User: The target is a KaiC-like domain-containing protein from a Candidatus Woesearchaeota archaeon.

Target sequence: MEEHLRKKIEEVPKKGVILFICSPDRYNETRNFILKIWTETFSKRGIYLSLNRPYENLIQNFSQSKIDHSQLFFLDNVSRSESDVDNCYFLGSDLKKLHLSLCSSVKEKSPDFMLMDSLNDLFLEDENRAKKLLEEYIKKAKVNEINGLILLIKEPIIDEIIDVHKQDIDNVVEVY

Starting minibinder: MKKFSDLSDEEKKELYRRIIRIVRSKSDSSDSLDDELYDLIVEIDDNEDSDEAYEKFKEKIDND

The predicted pose of the binder on its target:
Amino acid sequence: MEEHLRKKIEEVPKKGVILFICSPDRYNETRNFILKIWTETFSKRGIYLSLNRPYENLIQNFSQSKIDHSQLFFLDNVSRSESDVDNCYFLGSDLKKLHLSLCSSVKEKSPDFMLMDSLNDLFLEDENRAKKLLEEYIKKAKVNEINGLILLIKEPIIDEIIDVHKQDIDNVVEVY
Amino acid sequence: MKKFSDLSDEEKKELYRRIIRIVRSKSDSSDSLDDELYDLIVEIDDNEDSDEAYEKFKEKIDND
Repeated sequence: MEEHLRKKIEEVPKKGVILFICSPDRYNETRNFILKIWTETFSKRGIYLSLNRPYENLIQNFSQSKIDHSQLFFLDNVSRSESDVDNCYFLGSDLKKLHLSLCSSVKEKSPDFMLMDSLNDLFLEDENRAKKLLEEYIKKAKVNEINGLILLIKEPIIDEIIDVHKQDIDNVVEVY
Repeated sequence: MKKFSDLSDEEKKELYRRIIRIVRSKSDSSDSLDDELYDLIVEIDDNEDSDEAYEKFKEKIDND
């Protein structure tokens, strides 16, 4: 299973917009393989957009999993902080701030890829704003020719996302 | 006043850093991000020839 999953993710083209749909029990493993493959195997620099976990939680997990996060810049939409750190912007739960910071960070950082992780909770909390954020994320990936990765846990909302964005999503990878 | 189109790549990156700082500074109060400021920042991001939006952005920041 682990080697099969790694090969499945490794064979995905490293361009365009890619939707990863995973079961809850595969979520951490899928995220970790995505990051290992993009940053380590293919030496890509990325922006990690966290909608569900604080930056400190993520880097602790990555260190424990031996994932080199030095090639990532983080947009933390969970934590509030007065203090900047070198590799993270803390944005709180404000979606306008997230949108503007994404726009500016893409141009400031010039990443090879972005990872949005994960939109599931936002869809439940504010579906219209979640749809708008997803639309803007896909637009930024396409316009700036950035490999736009979207990680979602499988839920009924997924069918609507696929349907609405069918022509803009270049690959769908299912991990159950 | 220097136009957006006259900015070097490094000056543009510094502008994007400044925008991020402004966006983050609004989180310390009950003030939400002003819709006009939001729209100006989006316009600067969307348009390669953003001189008018950039001028309005600078004026708004100076008045706030």

Expert: Every structure and binding outcome here is a computed prediction, not a measurement.

User: What does I20→N do in the binder's first helix?

Expert: I20 rests against the target's Y89 and S104. With asparagine, the modelled interaction gets stronger, making this the best design so far. N20 keeps the Y89 contact and hydrogen-bonds to target S101, S105 and E108, while binder I19 picks up S104. An amide probably suits these polar neighbours better than a hydrocarbon does.

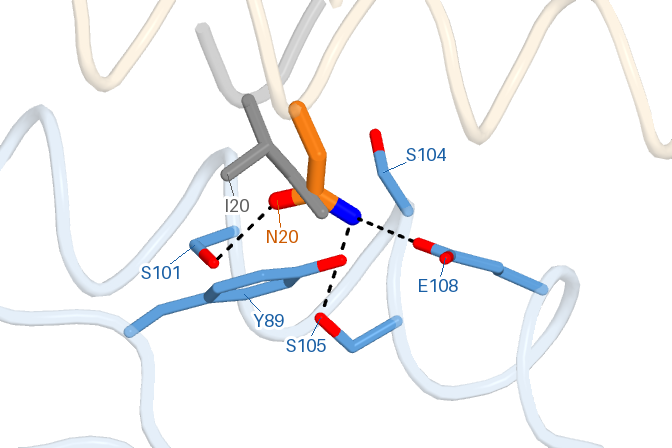
I20→N, with the old side chain gray, the new one orange, and target Y89, S101, S104, S105 and E108 blue. Only one of the repeated predictions is pictured each time, with dashes for its possible hydrogen bonds; the text counts only contacts that most of the models share.

User: Building on that, what about Y16→F, R17→Y and R24→A in the same helix?

Expert: Y16 lies against target S104, K107 and E108. R17 forms a salt bridge with E108, and R24 forms one with target D84 while touching Y89. Predicted binding is about unchanged, so the mutations are not kept. Their packing persists, but both bridges go. Binder R21 now pairs with D84, which may compensate.

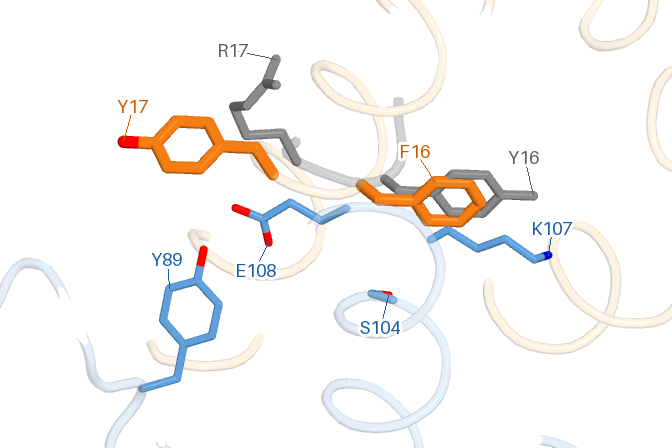
Y16→F and R17→Y beside target Y89, S104, K107 and E108.

User: And S27→T, further along that helix?

Expert: S27 only grazes target R80 and K97. The mutation is predicted to be harmless but brings no gain, so serine stays. Threonine is similarly peripheral, its extra methyl apparently finding little to touch.

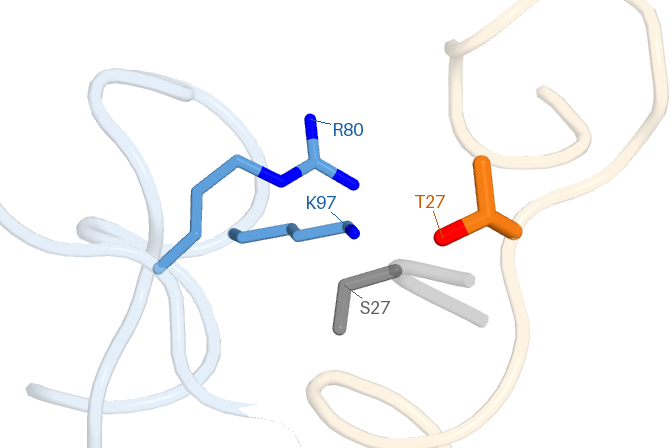
S27→T near target R80 and K97.

User: How does V23→I in the first helix fare?

Expert: V23 sits against target K97 and L100. The modelled interaction holds steady, and valine is retained. Isoleucine meets the same partners, suggesting that its added bulk contributes little.

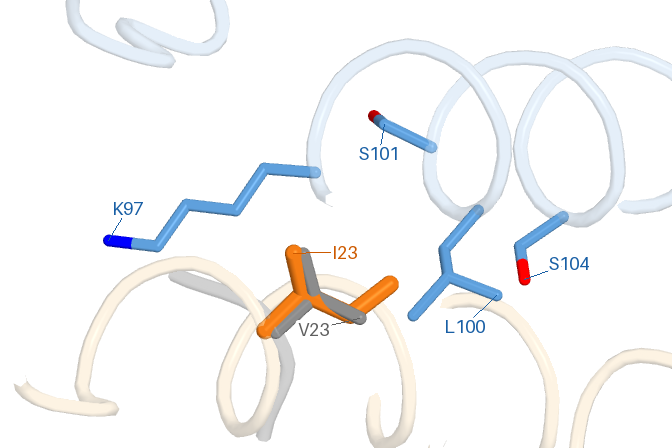
V23→I with target K97, L100, S101 and S104.

User: What if R24→L and K26→P are combined with Y38→R in the second helix?

Expert: R24 contacts target D84 and Y89, and K26 has a backbone hydrogen bond with target K97. Y38 leans on the target's K96 and L100 and hydrogen-bonds to its H99. This variant is predicted to be harmful and is dropped. L24 keeps only Y89, R38 keeps only L100, and P26 has no stable partner. Binder D35 and I41 also lose K96 and L100, respectively. Proline may distort the helix, and arginine may repel K96, but their effects cannot be separated.

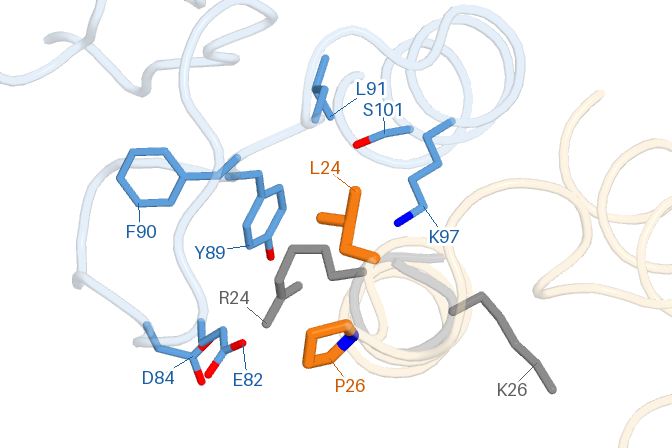
R24→L and K26→P with target residues including D84, Y89 and K97.

User: What happens with K13→H and K26→R in the first helix, plus Y38→F?

Expert: K13 brushes target K107 and E108, K26 bonds with K97, and Y38 engages K96, H99 and L100. The modelled interaction gets much weaker, so none is kept. The binder cannot be placed reliably, leaving its new contacts unknown. Phenylalanine lacks a hydroxyl to offer H99, which is one possible cause.

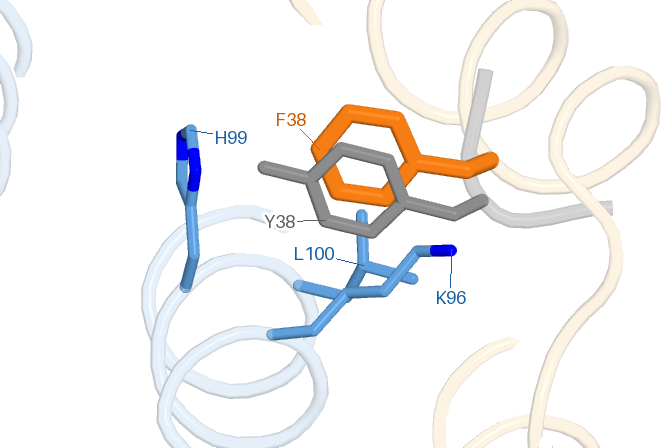
Y38→F beside target K96, H99 and L100.

User: How about Y16→T, with I41→V and D46→A in the second helix?

Expert: Y16 touches target S104, K107 and E108, I41 touches L100, and D46 pairs with target K139 and K140. Predicted binding falls sharply, and the variant is discarded. T16 loses E108, V41 still reaches L100, and A46 loses both salt bridges. Binder N20 also gives up Y89 and S105 for S104, while binder L33 gains backbone hydrogen bonds. Losing the ring or the charge could be responsible.

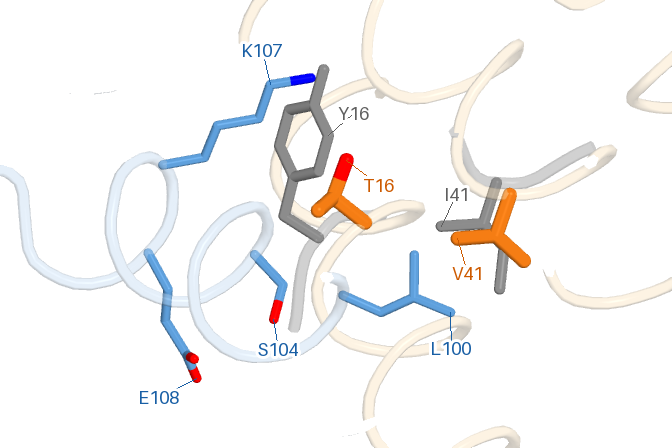
Y16→T and I41→V with target L100, S104, K107 and E108.

User: What does R17→S do alone?

Expert: R17 lies against target E108 in a salt bridge. Serine is predicted to be harmless, though it is not adopted. It still touches E108, and a hydrogen bond may stand in for the charge pair.

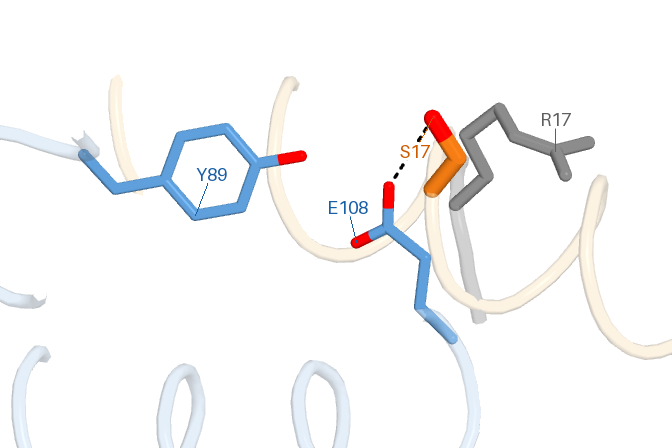
R17→S near target Y89 and E108.

User: And Y16→H together with D35→R and Y38→K in the second helix?

Expert: Y16 covers target S104, K107 and E108, D35 pairs with K96, and Y38 meets K96, H99 and L100. The combination is predicted to be very harmful and is set aside. No trustworthy bound arrangement emerges. New positive charges near target K96 could repel it, although replacing both tyrosines may matter too.

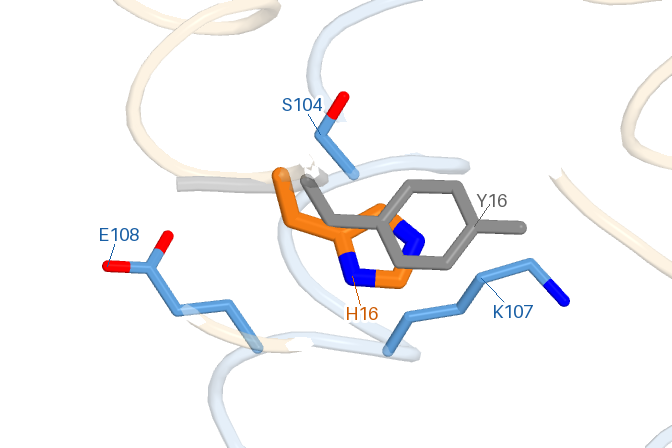
Y16→H beside target S104, K107 and E108.

User: What about D45→T in the second helix?

Expert: D45 touches target C103, forms salt bridges with K107 and K140, and has a backbone hydrogen bond with K107. Threonine is predicted to be helpful and joins the best design so far. It nestles against target C103 and S104, while binder D28 gains a salt bridge to K97. The packing may be worth more than the lost bridges, since water competes for exposed charges.

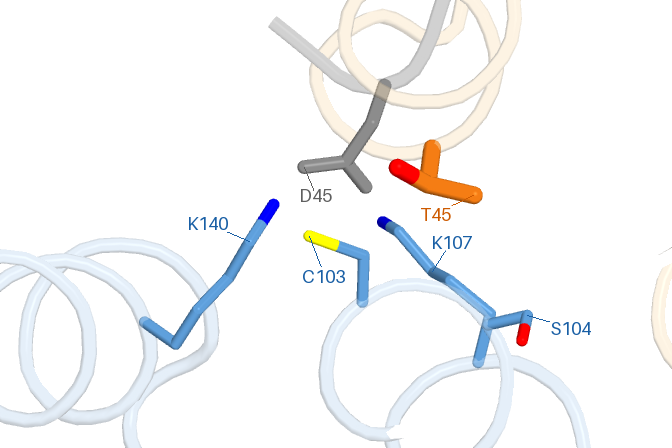
D45→T with target C103, S104, K107 and K140.

User: Does L37→M in that helix change anything?

Expert: L37 has no lasting contact with the target. Predicted binding stays level, so leucine remains. Methionine finds no partner either, which probably explains the result.

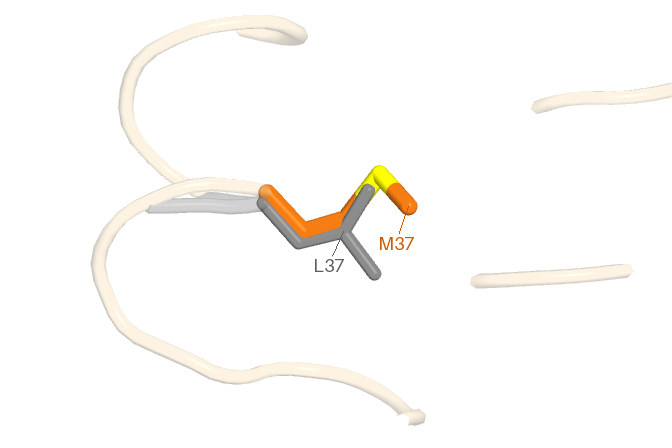
L37→M, with no target residue near enough to draw.

User: What does R24→V do?

Expert: R24 bridges to target D84 and rests on target Y89 and L91. The modelled interaction gets stronger, and valine is carried forward. V24 touches only Y89, and binder I19 loses S104, so the contacts alone do not explain the gain. A compact side chain may be less costly to hold still than a flexible arginine.

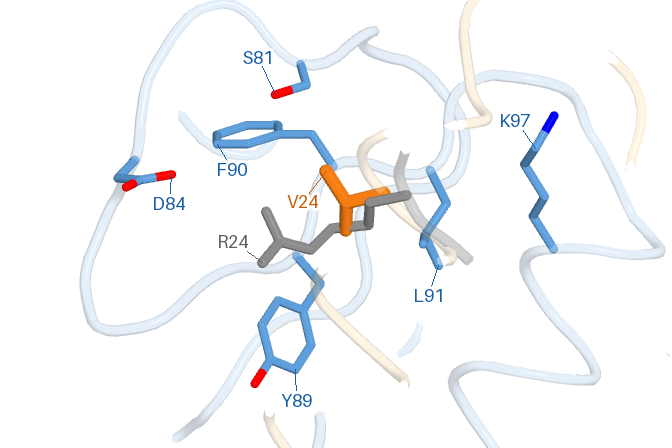
R24→V among target residues including D84, Y89 and L91.

User: And R17→K on this design?

Expert: R17 still forms its salt bridge with target E108. Lysine is predicted to be harmless, without earning a place. It touches E108 but loses the bridge, which seems dispensable in this setting.

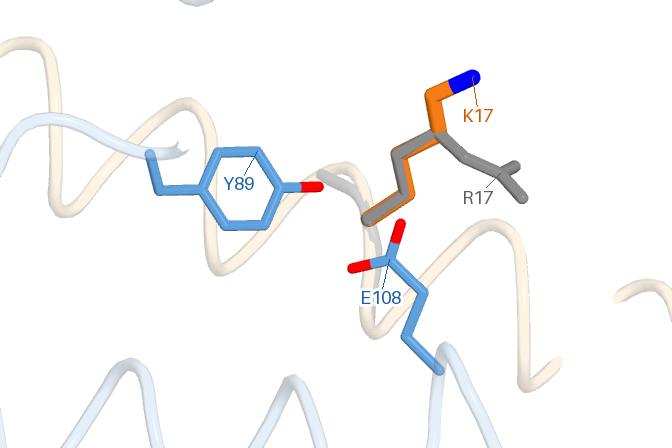
R17→K near target Y89 and E108.

User: What about V23→L, D28→R and S29→R, all in the first helix?

Expert: V23 contacts target K97 and L100, D28 now just skims K97, and S29 has no regular partner. Together the mutations are predicted to be helpful, giving a new best design so far. L23 adds target S101. R28 lies along target S81, E82 and S83, hydrogen-bonds to the S81 backbone and pairs with D84, while R29 stays unengaged. Binder S27 gains a hydrogen bond to the L91 backbone, and binder K26 loses its bond with K97. Reaching the target's acidic loop plausibly helps, but no mutation is tested alone.

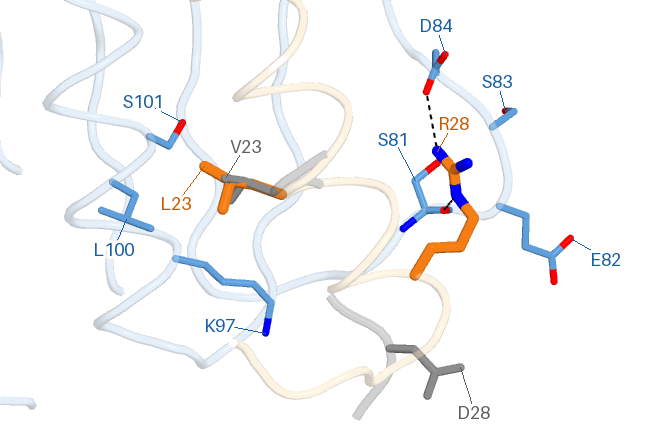
D28→R and V23→L with target S81 to D84, K97, L100 and S101, the old binder overlaid on the new pose.

User: With those in place, how does R17→K fare?

Expert: R17 again starts out paired with target E108. This time the modelled interaction gets much weaker, so arginine stays. K17 touches E108 without the bridge, as before, and binder S27 slips off K97. These small changes do not readily explain the drop, but they caution that tolerance can depend on the surrounding sequence.

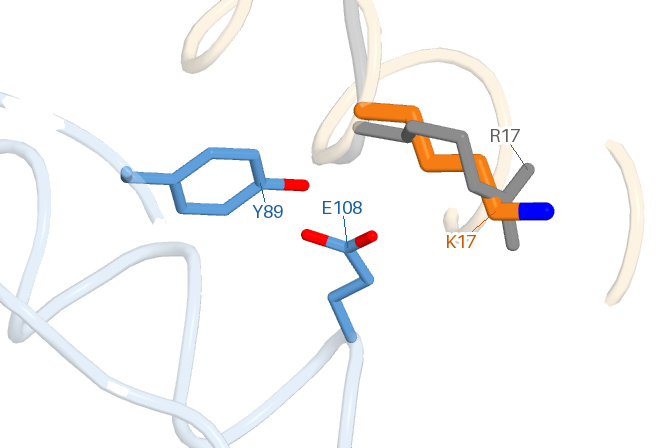
R17→K beside target Y89 and E108.

User: What does Y16→D do?

Expert: Y16 spans target S104, K107 and E108. Aspartate is predicted to be very harmful and is rejected. It hydrogen-bonds to S104 and still touches E108 but loses K107, while binder S27 and R28 shed some contacts. Trading a broad ring for a negative charge beside E108 is the likely problem.

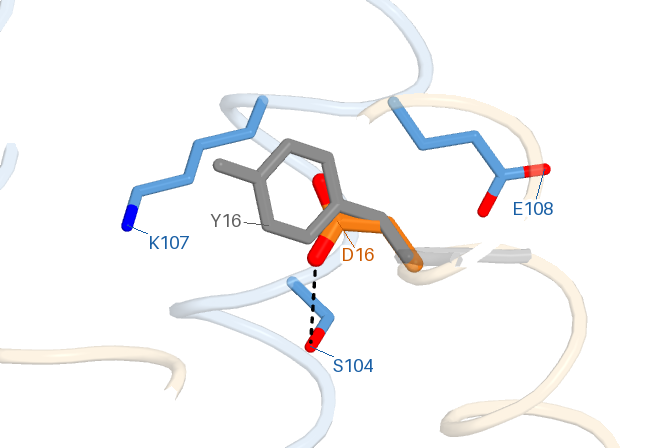
Y16→D with target S104, K107 and E108.

User: And R17→K and S27→P, with V42→D in the second helix?

Expert: R17 pairs with target E108. S27 hydrogen-bonds with target R80, L91 and G92 and touches K97, while V42 scarcely reaches H99 and L100. The modelled interaction becomes far weaker, and the variant is dropped. K17 loses the bridge, P27 shifts to target S81 and E82, and D42 meets hydrophobic L100. Binder S25 gains backbone bonds, but binder R28 loses its bond to S81. R17→K alone is already very harmful in this design's predictions, so the others' share is unclear.

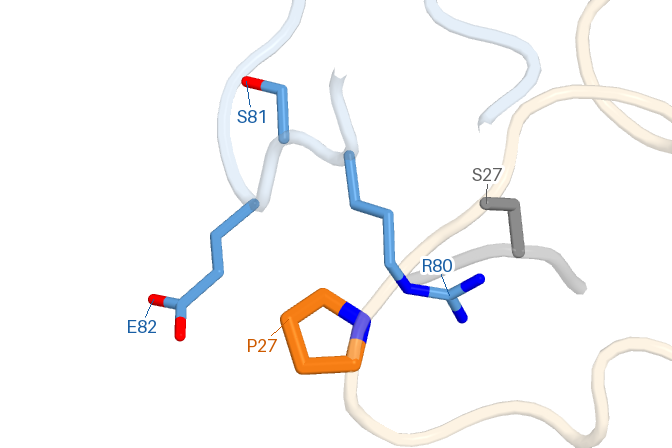
S27→P with target R80, S81 and E82, the old binder overlaid on the new pose.

User: Which design comes out best, and what does this target want?

Expert: The best carries I20→N, V23→L, R24→V, D28→R, S29→R and D45→T. Its interface is confidently modelled, and its predicted binding is far stronger than the starting design's.

Final sequence: MKKFSDLSDEEKKELYRRINRILVSKSRRSDSLDDELYDLIVEITDNEDSDEAYEKFKEKIDND

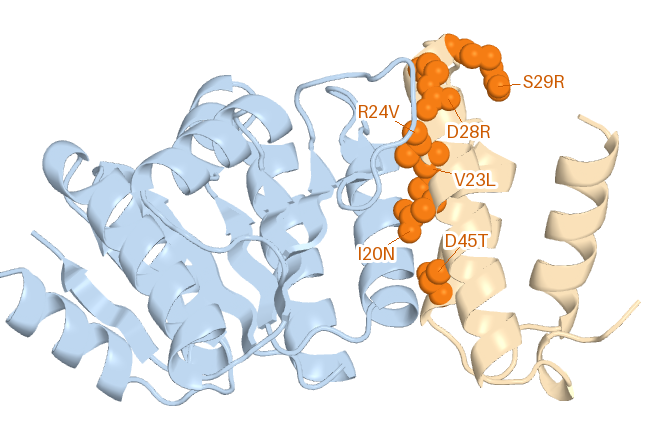
The final complex, with the target pale blue, the binder pale orange and the mutated side chains as orange spheres.

On the binder's first helix, the predictions favor a broad ring at 16 against target S104, K107 and E108, and a hydrogen-bonding amide at 20 for S101, S105 and E108. They also favor hydrophobic side chains at 23 near target L100 and, compactly, at 24 against Y89. Binder S27 and R28 engage the target's loops, though R28 is supported only as part of a combination. Once that combination is present, arginine is strongly preferred to lysine at 17.

On the second helix, the favored design sets Y38 and I41 against target L100, threonine at 45 against C103 and S104, and acids at 35 and 46 opposite K96 and K140. The predictions argue against aspartate at 16. Less certainly, because the evidence comes from combined mutations, they also discourage proline at 26 or 27, replacing Y38, and placing positive charges beside target K96.